A minibinder for a NADAR domain-containing protein

The surface covered by the binder, a 70-residue minibinder, lay on a NADAR domain-containing protein from unclassified Vequintavirinae. It combined a helical stretch rich in basic side chains with loops bearing aromatic and charged ones.

Target sequence, possibly one domain of the protein: MKITDKHVLFFSYKDMFSNHFRSERPFFSPRHEREGIKFYTGEHFMMYEKAKLFGDEEISKKILETFHPQEAKKLGRLVKGFNNDVWESHREDIIFSIVYCRLVYDKHLRLSALNHRMDGRSFVEASPWDKIYGIGLKETDPAADDPSQWKGLNLLGKAWDNATDALAEKCGGYELMSKERATWGI

Starting binder: NVKELKEKLDNADEDDDDFFEDIFDDLIAFFYKKYGKDSDDFMDFLYEIMKKDDKEEIVEAFKFFLKLLE

In silico complex, binder last:
């Protein structure tokens, strides 16, 4: 993970903002709680929701049986009835829900994200390949710190920005948080 | 399996970003199945390979690791 004055550039499964990061504690939405379902990675959450969106109950069950987020990703490519236009119309809401649930259930992650936003940083998935959720550039590329040079949409980074700001607003706004920030121990 | 991964690498299209992502994900999934949670150091090395600028070097590094697993 590379932190600049402008950005938090993340990619590795060890980077807490990655969808491949494995949380110590589970996270889930109220609907997932009613179903008795918990997630430990954003990728499992996203691929489960993709399978549910298209009514593929077999694949949705198989996703929950995997440990590895790349296995969940591969199963997500096999979702029956997949329609890209429908997926594109729902994926940003799903990603927002993932990130928001992670912020709710992980205090350290929440305070870290809030600190970065208060420092004026935006989140960036520095994936060398992913031009949808990431920027299509590595974190080691100097161009990754310049949005005019990005080759991707950075939908995951935008979800971190938007979900963190939404959480902050629900908690009394950044003015209140700036007063309490010194007590966070980060 | 190793044979399927090797065939994918032998047929690599260096200009296909979806191909490289698929191979990377398959390699990680394979190592998790074989070594379980003890594969973290190995995953770190795979992510370091992805920092290389030359796609041919990435392919050759992946082929080398598959050979070590045979």
């Amino acid at each position: 993970m590379k932190i600049t004055d402008k950005h938090v550039l993340f990619f590795s499964y060890k980077d807490m903002f990655s969808n491949h990061f494995r949380s110590e504690r589970p996270f889930f939405s109220p609907r997932h709680e009613r179903e008795g379902i918990k997630f430990y990675t954003g990728e499992h959450f996203m691929m489960y929701e993709k399978a549910k969106l298209f009514g593929d109950e077999e694949i949705s069950k198989k996703i929950l049986e995997t440990f590895h987020p790349q296995e969940a990703k591969k199963l997500g490519r096999l979702v029956k009835g997949f329609n890209n236009d429908v997926w594109e119309s729902h994926r940003e809401d799903i990603i927002f829900s993932i990130v928001y649930c992670r912020l709710v259930y992980d205090k350290h992650l929440r305070l870290s994200a809030l600190n970065h936003r208060m420092d004026g940083r935006s989140f960036v998935e520095a994936s060398p390949w992913d031009k949808i959720y990431g920027i299509g550039l590595k974190e080691t590329d100097p161009a990754a710190d310049d949005p005019s040079q990005w080759k991707g949409l950075n939908l995951l980074g935008k979800a971190w920005d938007n979900a963190t700001d939404a959480l902050a607003e629900k908690c009394g706004g950044y003015e209140l948080m700036s007063k309490e920030r010194a007590t966070w121990g980060i | 399996n190793v044979k399927e991964l090797k065939e994918k690498l032998d047929n690599a299209d260096e200009d296909d970003d979806d191909f490289f992502e698929d191979i990377f994900d398959d390699l990680i999934a394979f190592f998790y199945k074989k070594y379980g949670k003890d594969s973290d150091d190995f995953m770190d090395f795979l992510y370091e390979i992805m920092k290389k600028d030359d796609k041919e070097e990435i392919v050759e590094a992946f082929k080398f690791f598959l050979k070590l697993l045979e």

All structures and binding effects here were computed estimates that would need experimental confirmation. Each mutant was made from the best design so far, called the parent, and compared with it. The first parent could not be placed reliably on the target.

Mutant 1. With Y47F and D53E, predicted binding to the target moved downward. The edits removed a hydroxyl in the binder's third helix and lengthened an acidic side chain in the following loop. Neither parent nor mutant had a dependable position on the target, so contacts offered no explanation. The parent was kept.

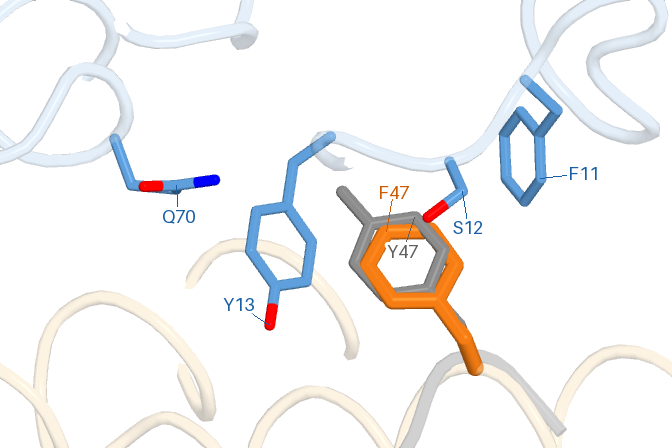
Y47F near target F11, S12, Y13 and Q70, with the old side chain gray, the new one orange and target residues blue, as in all close-ups. These views use one predicted model apiece and draw its polar contacts as dashes; a bond that most other predictions lack is treated as absent in the text.

Mutant 2. M50A greatly stabilized the modelled complex. The binder now took up a defined position, with A50 of its third helix resting against target F11 and W129. A methyl group probably let the helix approach these rings where the longer methionine had been in the way. This mutant became the parent.

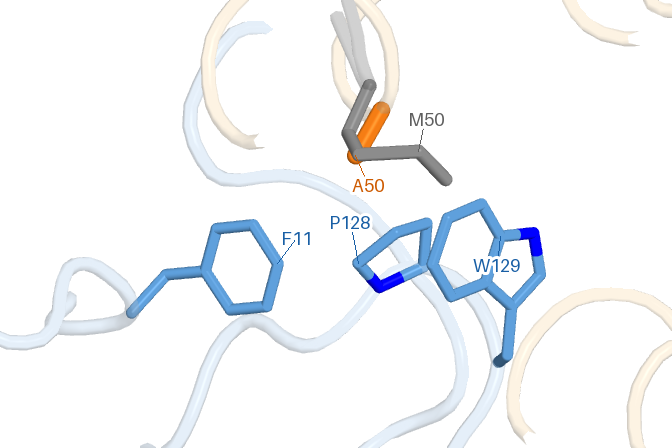
M50A beside target F11, P128 and W129.

Mutant 3. With I28L and Y47F, affinity was expected to decrease. In the second helix, L28 lay against target Q70 as isoleucine had, and F47 kept the tyrosine's contacts with target F11, S12 and Y13. Elsewhere, binder D25 lost its hydrogen bond to target Q70, and binder Y32 traded target F67 and E71 for Q70. These shifts may explain the decline, but neither edit was tested alone. Both were dropped.

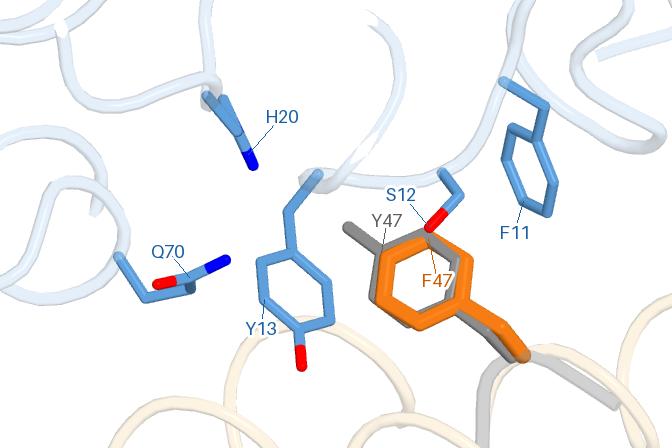
Y47F among target F11, S12, Y13, H20 and Q70.

Mutant 4. Introducing Y32K sharply lowered predicted affinity. The tyrosine, in the second helix, had leaned on target F67, H68 and E71, whereas the mutant found no dependable placement. Lysine might in principle have paired with that glutamate, but a flexible, charged chain was apparently a poor substitute for a broad ring. The parent stood.

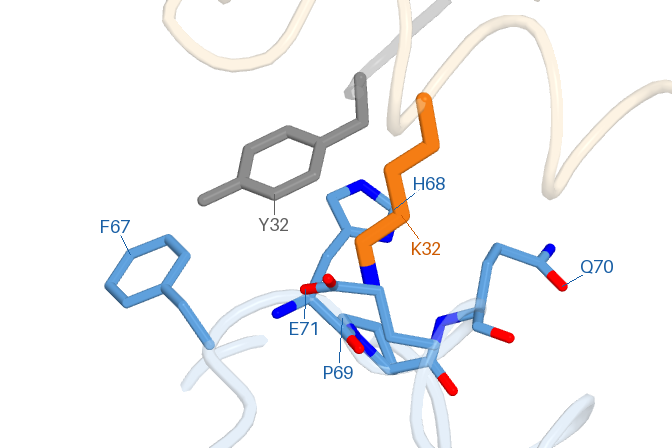
Y32K, laid onto the parent's pose, near target F67, H68, Q70 and E71.

Mutant 5. For D26Y with A50W, computed binding was much lower. D26, in the second helix, had formed a salt bridge with target R77, and A50 had fitted against target F11 and W129. The mutant could not be docked reliably and was discarded. Crowding by tryptophan would agree with the earlier result for methionine, although the loss of the acid may also have mattered.

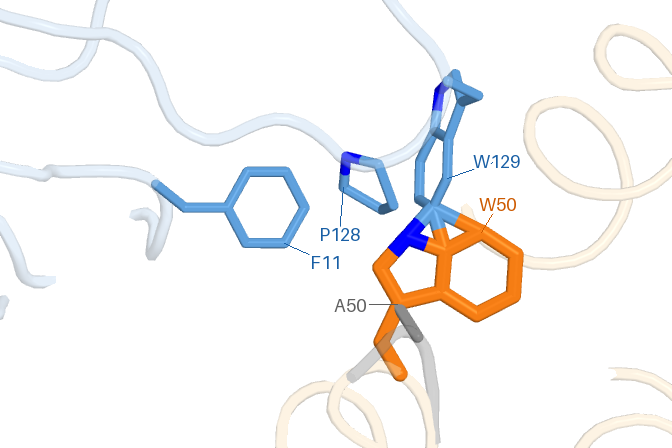
A50W beside target F11, P128 and W129.

Mutant 6. E21W and I28H, both in the second helix, sent predicted binding steeply downward. E21 had paired with target K73 and lain against target W129, despite the like charge of target D130 nearby, while I28 had met target Q70. The mutant's placement became uncertain. Either the missing charge pair or the exchange of an aliphatic group for a polar ring could have been responsible, and neither edit was retained.

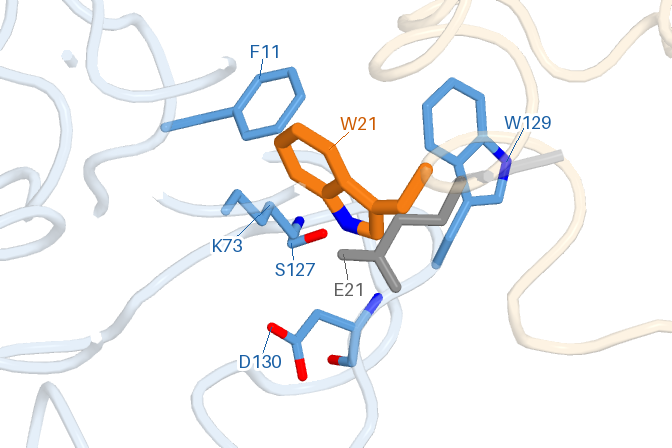
E21W, laid onto the parent's pose, near target K73, W129 and D130.

Mutant 7. D44F strongly destabilized the modelled complex. From the third helix, the aspartate had made a hydrogen bond to target Y13 and a salt bridge with target K14. Phenylalanine could supply neither, and the binder no longer settled into a clear position. This single edit suggested that the carboxylate was an important anchor, and the parent was kept.

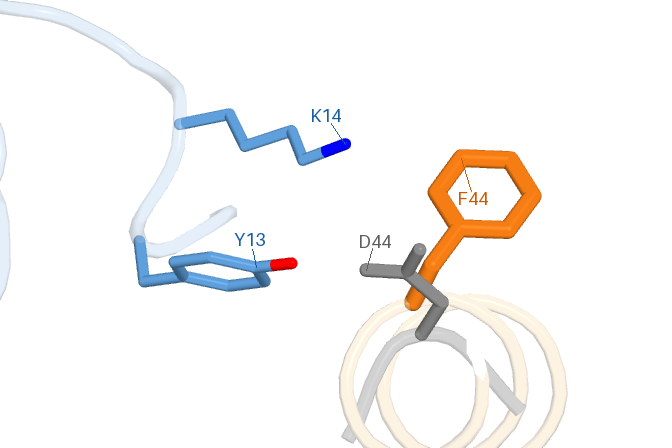
D44F beside target Y13 and K14.

Mutant 8. With D25S and D26E, affinity was expected to fall a long way. D25 had hydrogen bonded to target Q70 and formed salt bridges with target K73 and R77, the latter shared with D26. No reliable arrangement emerged for the mutant, which was set aside. Serine removed a charge while glutamate preserved one, making D25S the likelier cause, though the pair was never separated.

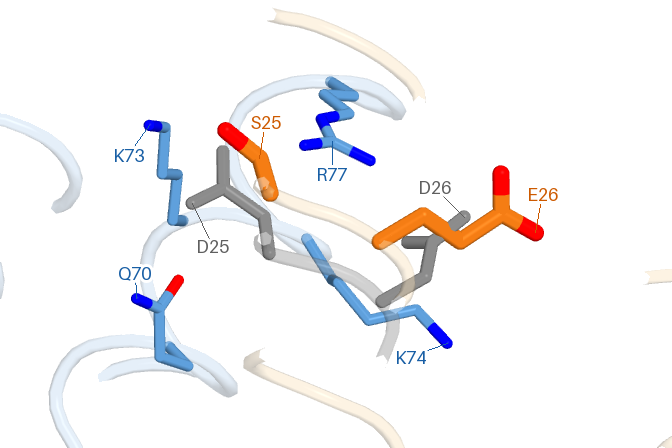
D25S and D26E, laid onto the parent's pose, facing target Q70, K73, K74 and R77.

Mutant 9. Introducing D53S left predicted affinity about where it was. In the loop after the third helix, a salt bridge with target K138 gave way to a backbone hydrogen bond with the same residue. Binder K51 gained packing on target E139 and a backbone hydrogen bond to target T140. In the second helix, however, D25, D26 and Y32 lost links to target Q70, R77 and E71, respectively. Gains and losses seemed to cancel, and the parent stayed.

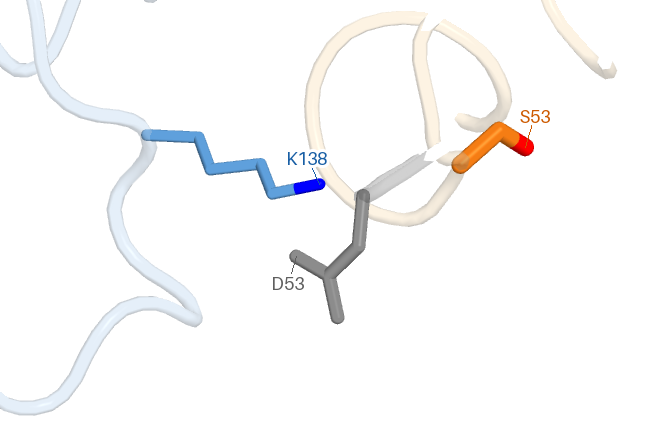
D53S near target K138, with the parent laid onto the mutant's pose.

Mutant 10. For D53Y, computed binding was essentially steady. Tyrosine also replaced the salt bridge to target K138 with a backbone hydrogen bond. The gains and losses seen with serine recurred, and binder K51 additionally reached target F11. Similar results from such different side chains suggested that the backbone mattered more here. The parent was unchanged.

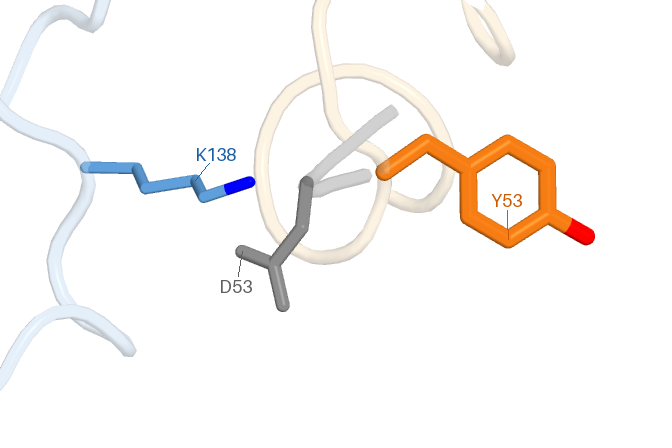
D53Y near target K138.

Mutant 11. D53G moved predicted binding upward. The backbone hydrogen bond to target K138 again replaced the salt bridge, and binder K51 again engaged target E139 and T140. This time the second helix kept its contacts, and I58 of the binder's fourth helix came against target W129. Glycine's conformational freedom may have let the loop adjust without disturbing the rest of the interface. The mutant became the parent.

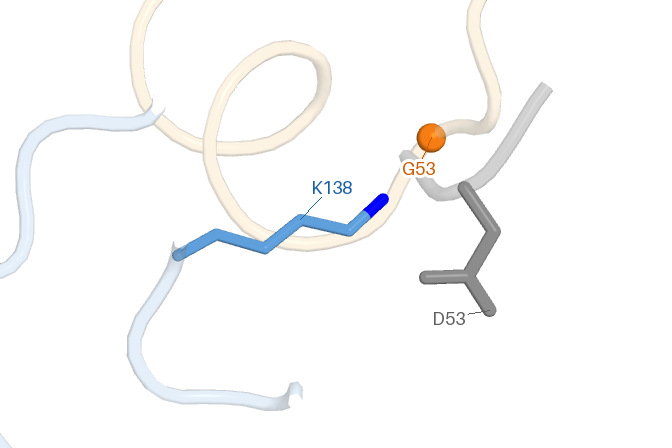
D53G near target K138, with the parent laid onto the mutant's pose.

Mutant 12. D40E left the stability of the modelled complex much the same. The aspartate, in the third helix, had only grazed target Y13, and the longer glutamate brushed both Y13 and K14. An unchanged charge at the fringe of the interface evidently made little difference, and the edit was not carried forward.

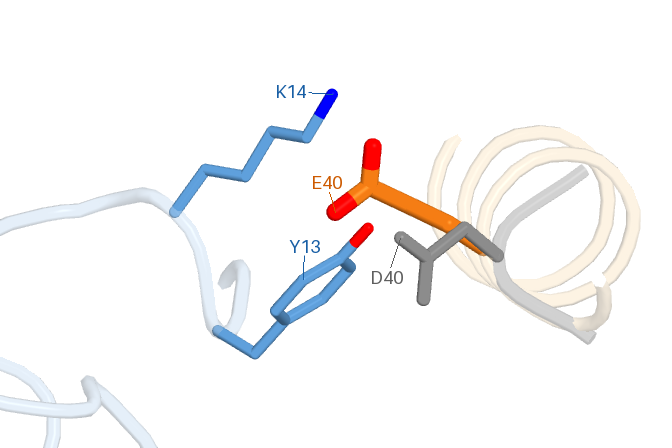
D40E near target Y13 and K14.

Mutant 13. With Y47L and K51Y, both in the third helix, affinity was expected to drop sharply. Y47 had covered target F11, S12 and Y13. K51 had packed and paired with target E139, besides making its backbone hydrogen bond to target T140. The mutant lacked a trustworthy placement and was rejected. Leucine offered no flat ring and tyrosine no positive charge, but their separate costs remained unknown.

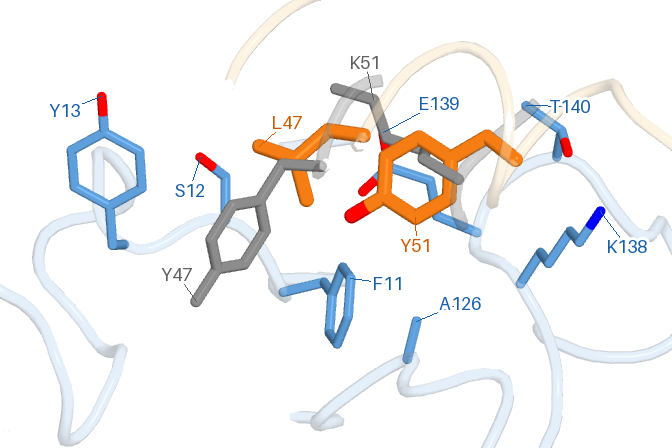
Y47L and K51Y among target F11, S12, Y13, E139 and T140.

Mutant 14. Introducing F24N and A50E greatly lowered predicted affinity. F24, in the second helix, had lain against target W129, and A50 against both that ring and target F11. The mutant's position could not be established. Both edits put polar groups against aromatic surface, where shedding water was probably costly, and glutamate also added bulk. The parent stood.

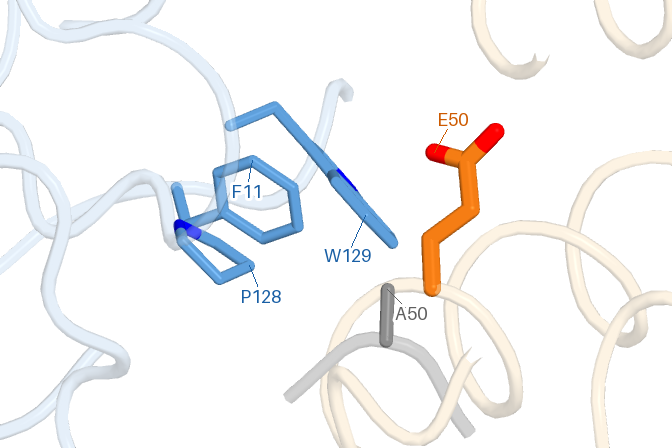
A50E beside target F11, P128 and W129.

Mutant 15. For M43T, computed binding was higher. Methionine had reached from the third helix to target Y13 and H68, whereas threonine touched only Y13. Binder Y32 also lost target F67, and binder K51 its salt bridge with target E139. The contacts therefore did not explain the improvement, although a shorter side chain may have fitted more easily. This mutant became the parent.

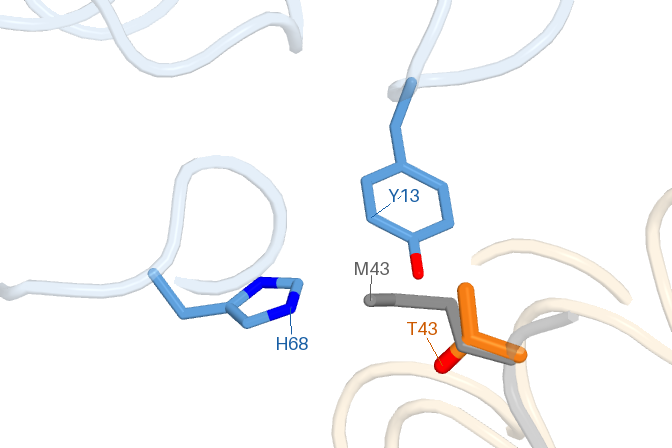
M43T near target Y13 and H68.

Mutant 16. F20V and A29I, both in the second helix, shifted predicted binding upward. V20 kept the phenylalanine's contact with target W129. Where alanine had only skimmed target Q70 and K74, I29 packed against both and against target E71. Binder D22 gained a salt bridge with target K74, I28 reached target H68 and Y32 recovered target F67, while D26 lost its bridge to target R77. Fuller packing by isoleucine was a plausible cause, but neither edit was isolated. Both were kept.

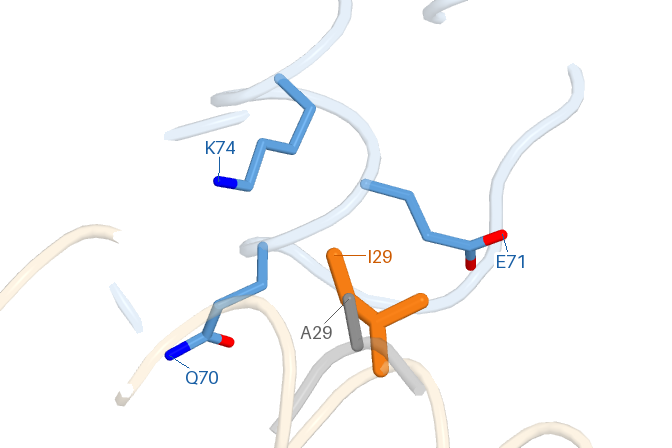
A29I against target Q70, E71 and K74.

The best design overall was mutant 16, carrying F20V, A29I, M43T, M50A and D53G. It had a well-defined modelled interface and was predicted to bind far better than the start.

Final binder: NVKELKEKLDNADEDDDDFVEDIFDDLIIFFYKKYGKDSDDFTDFLYEIAKKGDKEEIVEAFKFFLKLLE

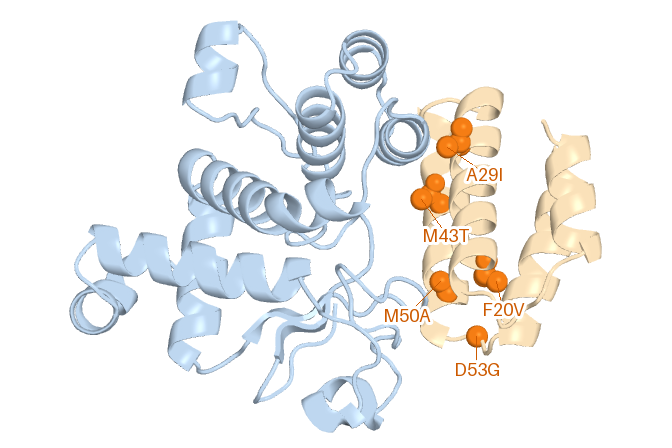
The final complex, with the target pale blue, the binder pale orange and side chains that differ from the start as orange spheres.

The predictions favored a binder that surrounded target W129 with nonpolar side chains, here V20, F24, A50, I58 and F62, and kept position 50 as small as alanine. They favored acids at binder positions 21, 22, 25 and 26 facing target K73, K74 and R77, with D17 meeting target K131. Binder I28, I29 and Y32 supplied aliphatic and aromatic packing along target F67 to K74. On the loop bearing target F11 to K14, the preferred arrangement was an aspartate at binder position 44, a compact threonine at 43 and a tyrosine at 47. Binder K51 and a flexible G53 provided backbone hydrogen bonds to target T140 and K138.

The clearest things to avoid, by these predictions, were lysine at binder position 32, phenylalanine at 44 and a long side chain at 50. Paired edits also argued, less directly, against removing acids from the second helix, putting polar groups at 24 or 50, and replacing Y47.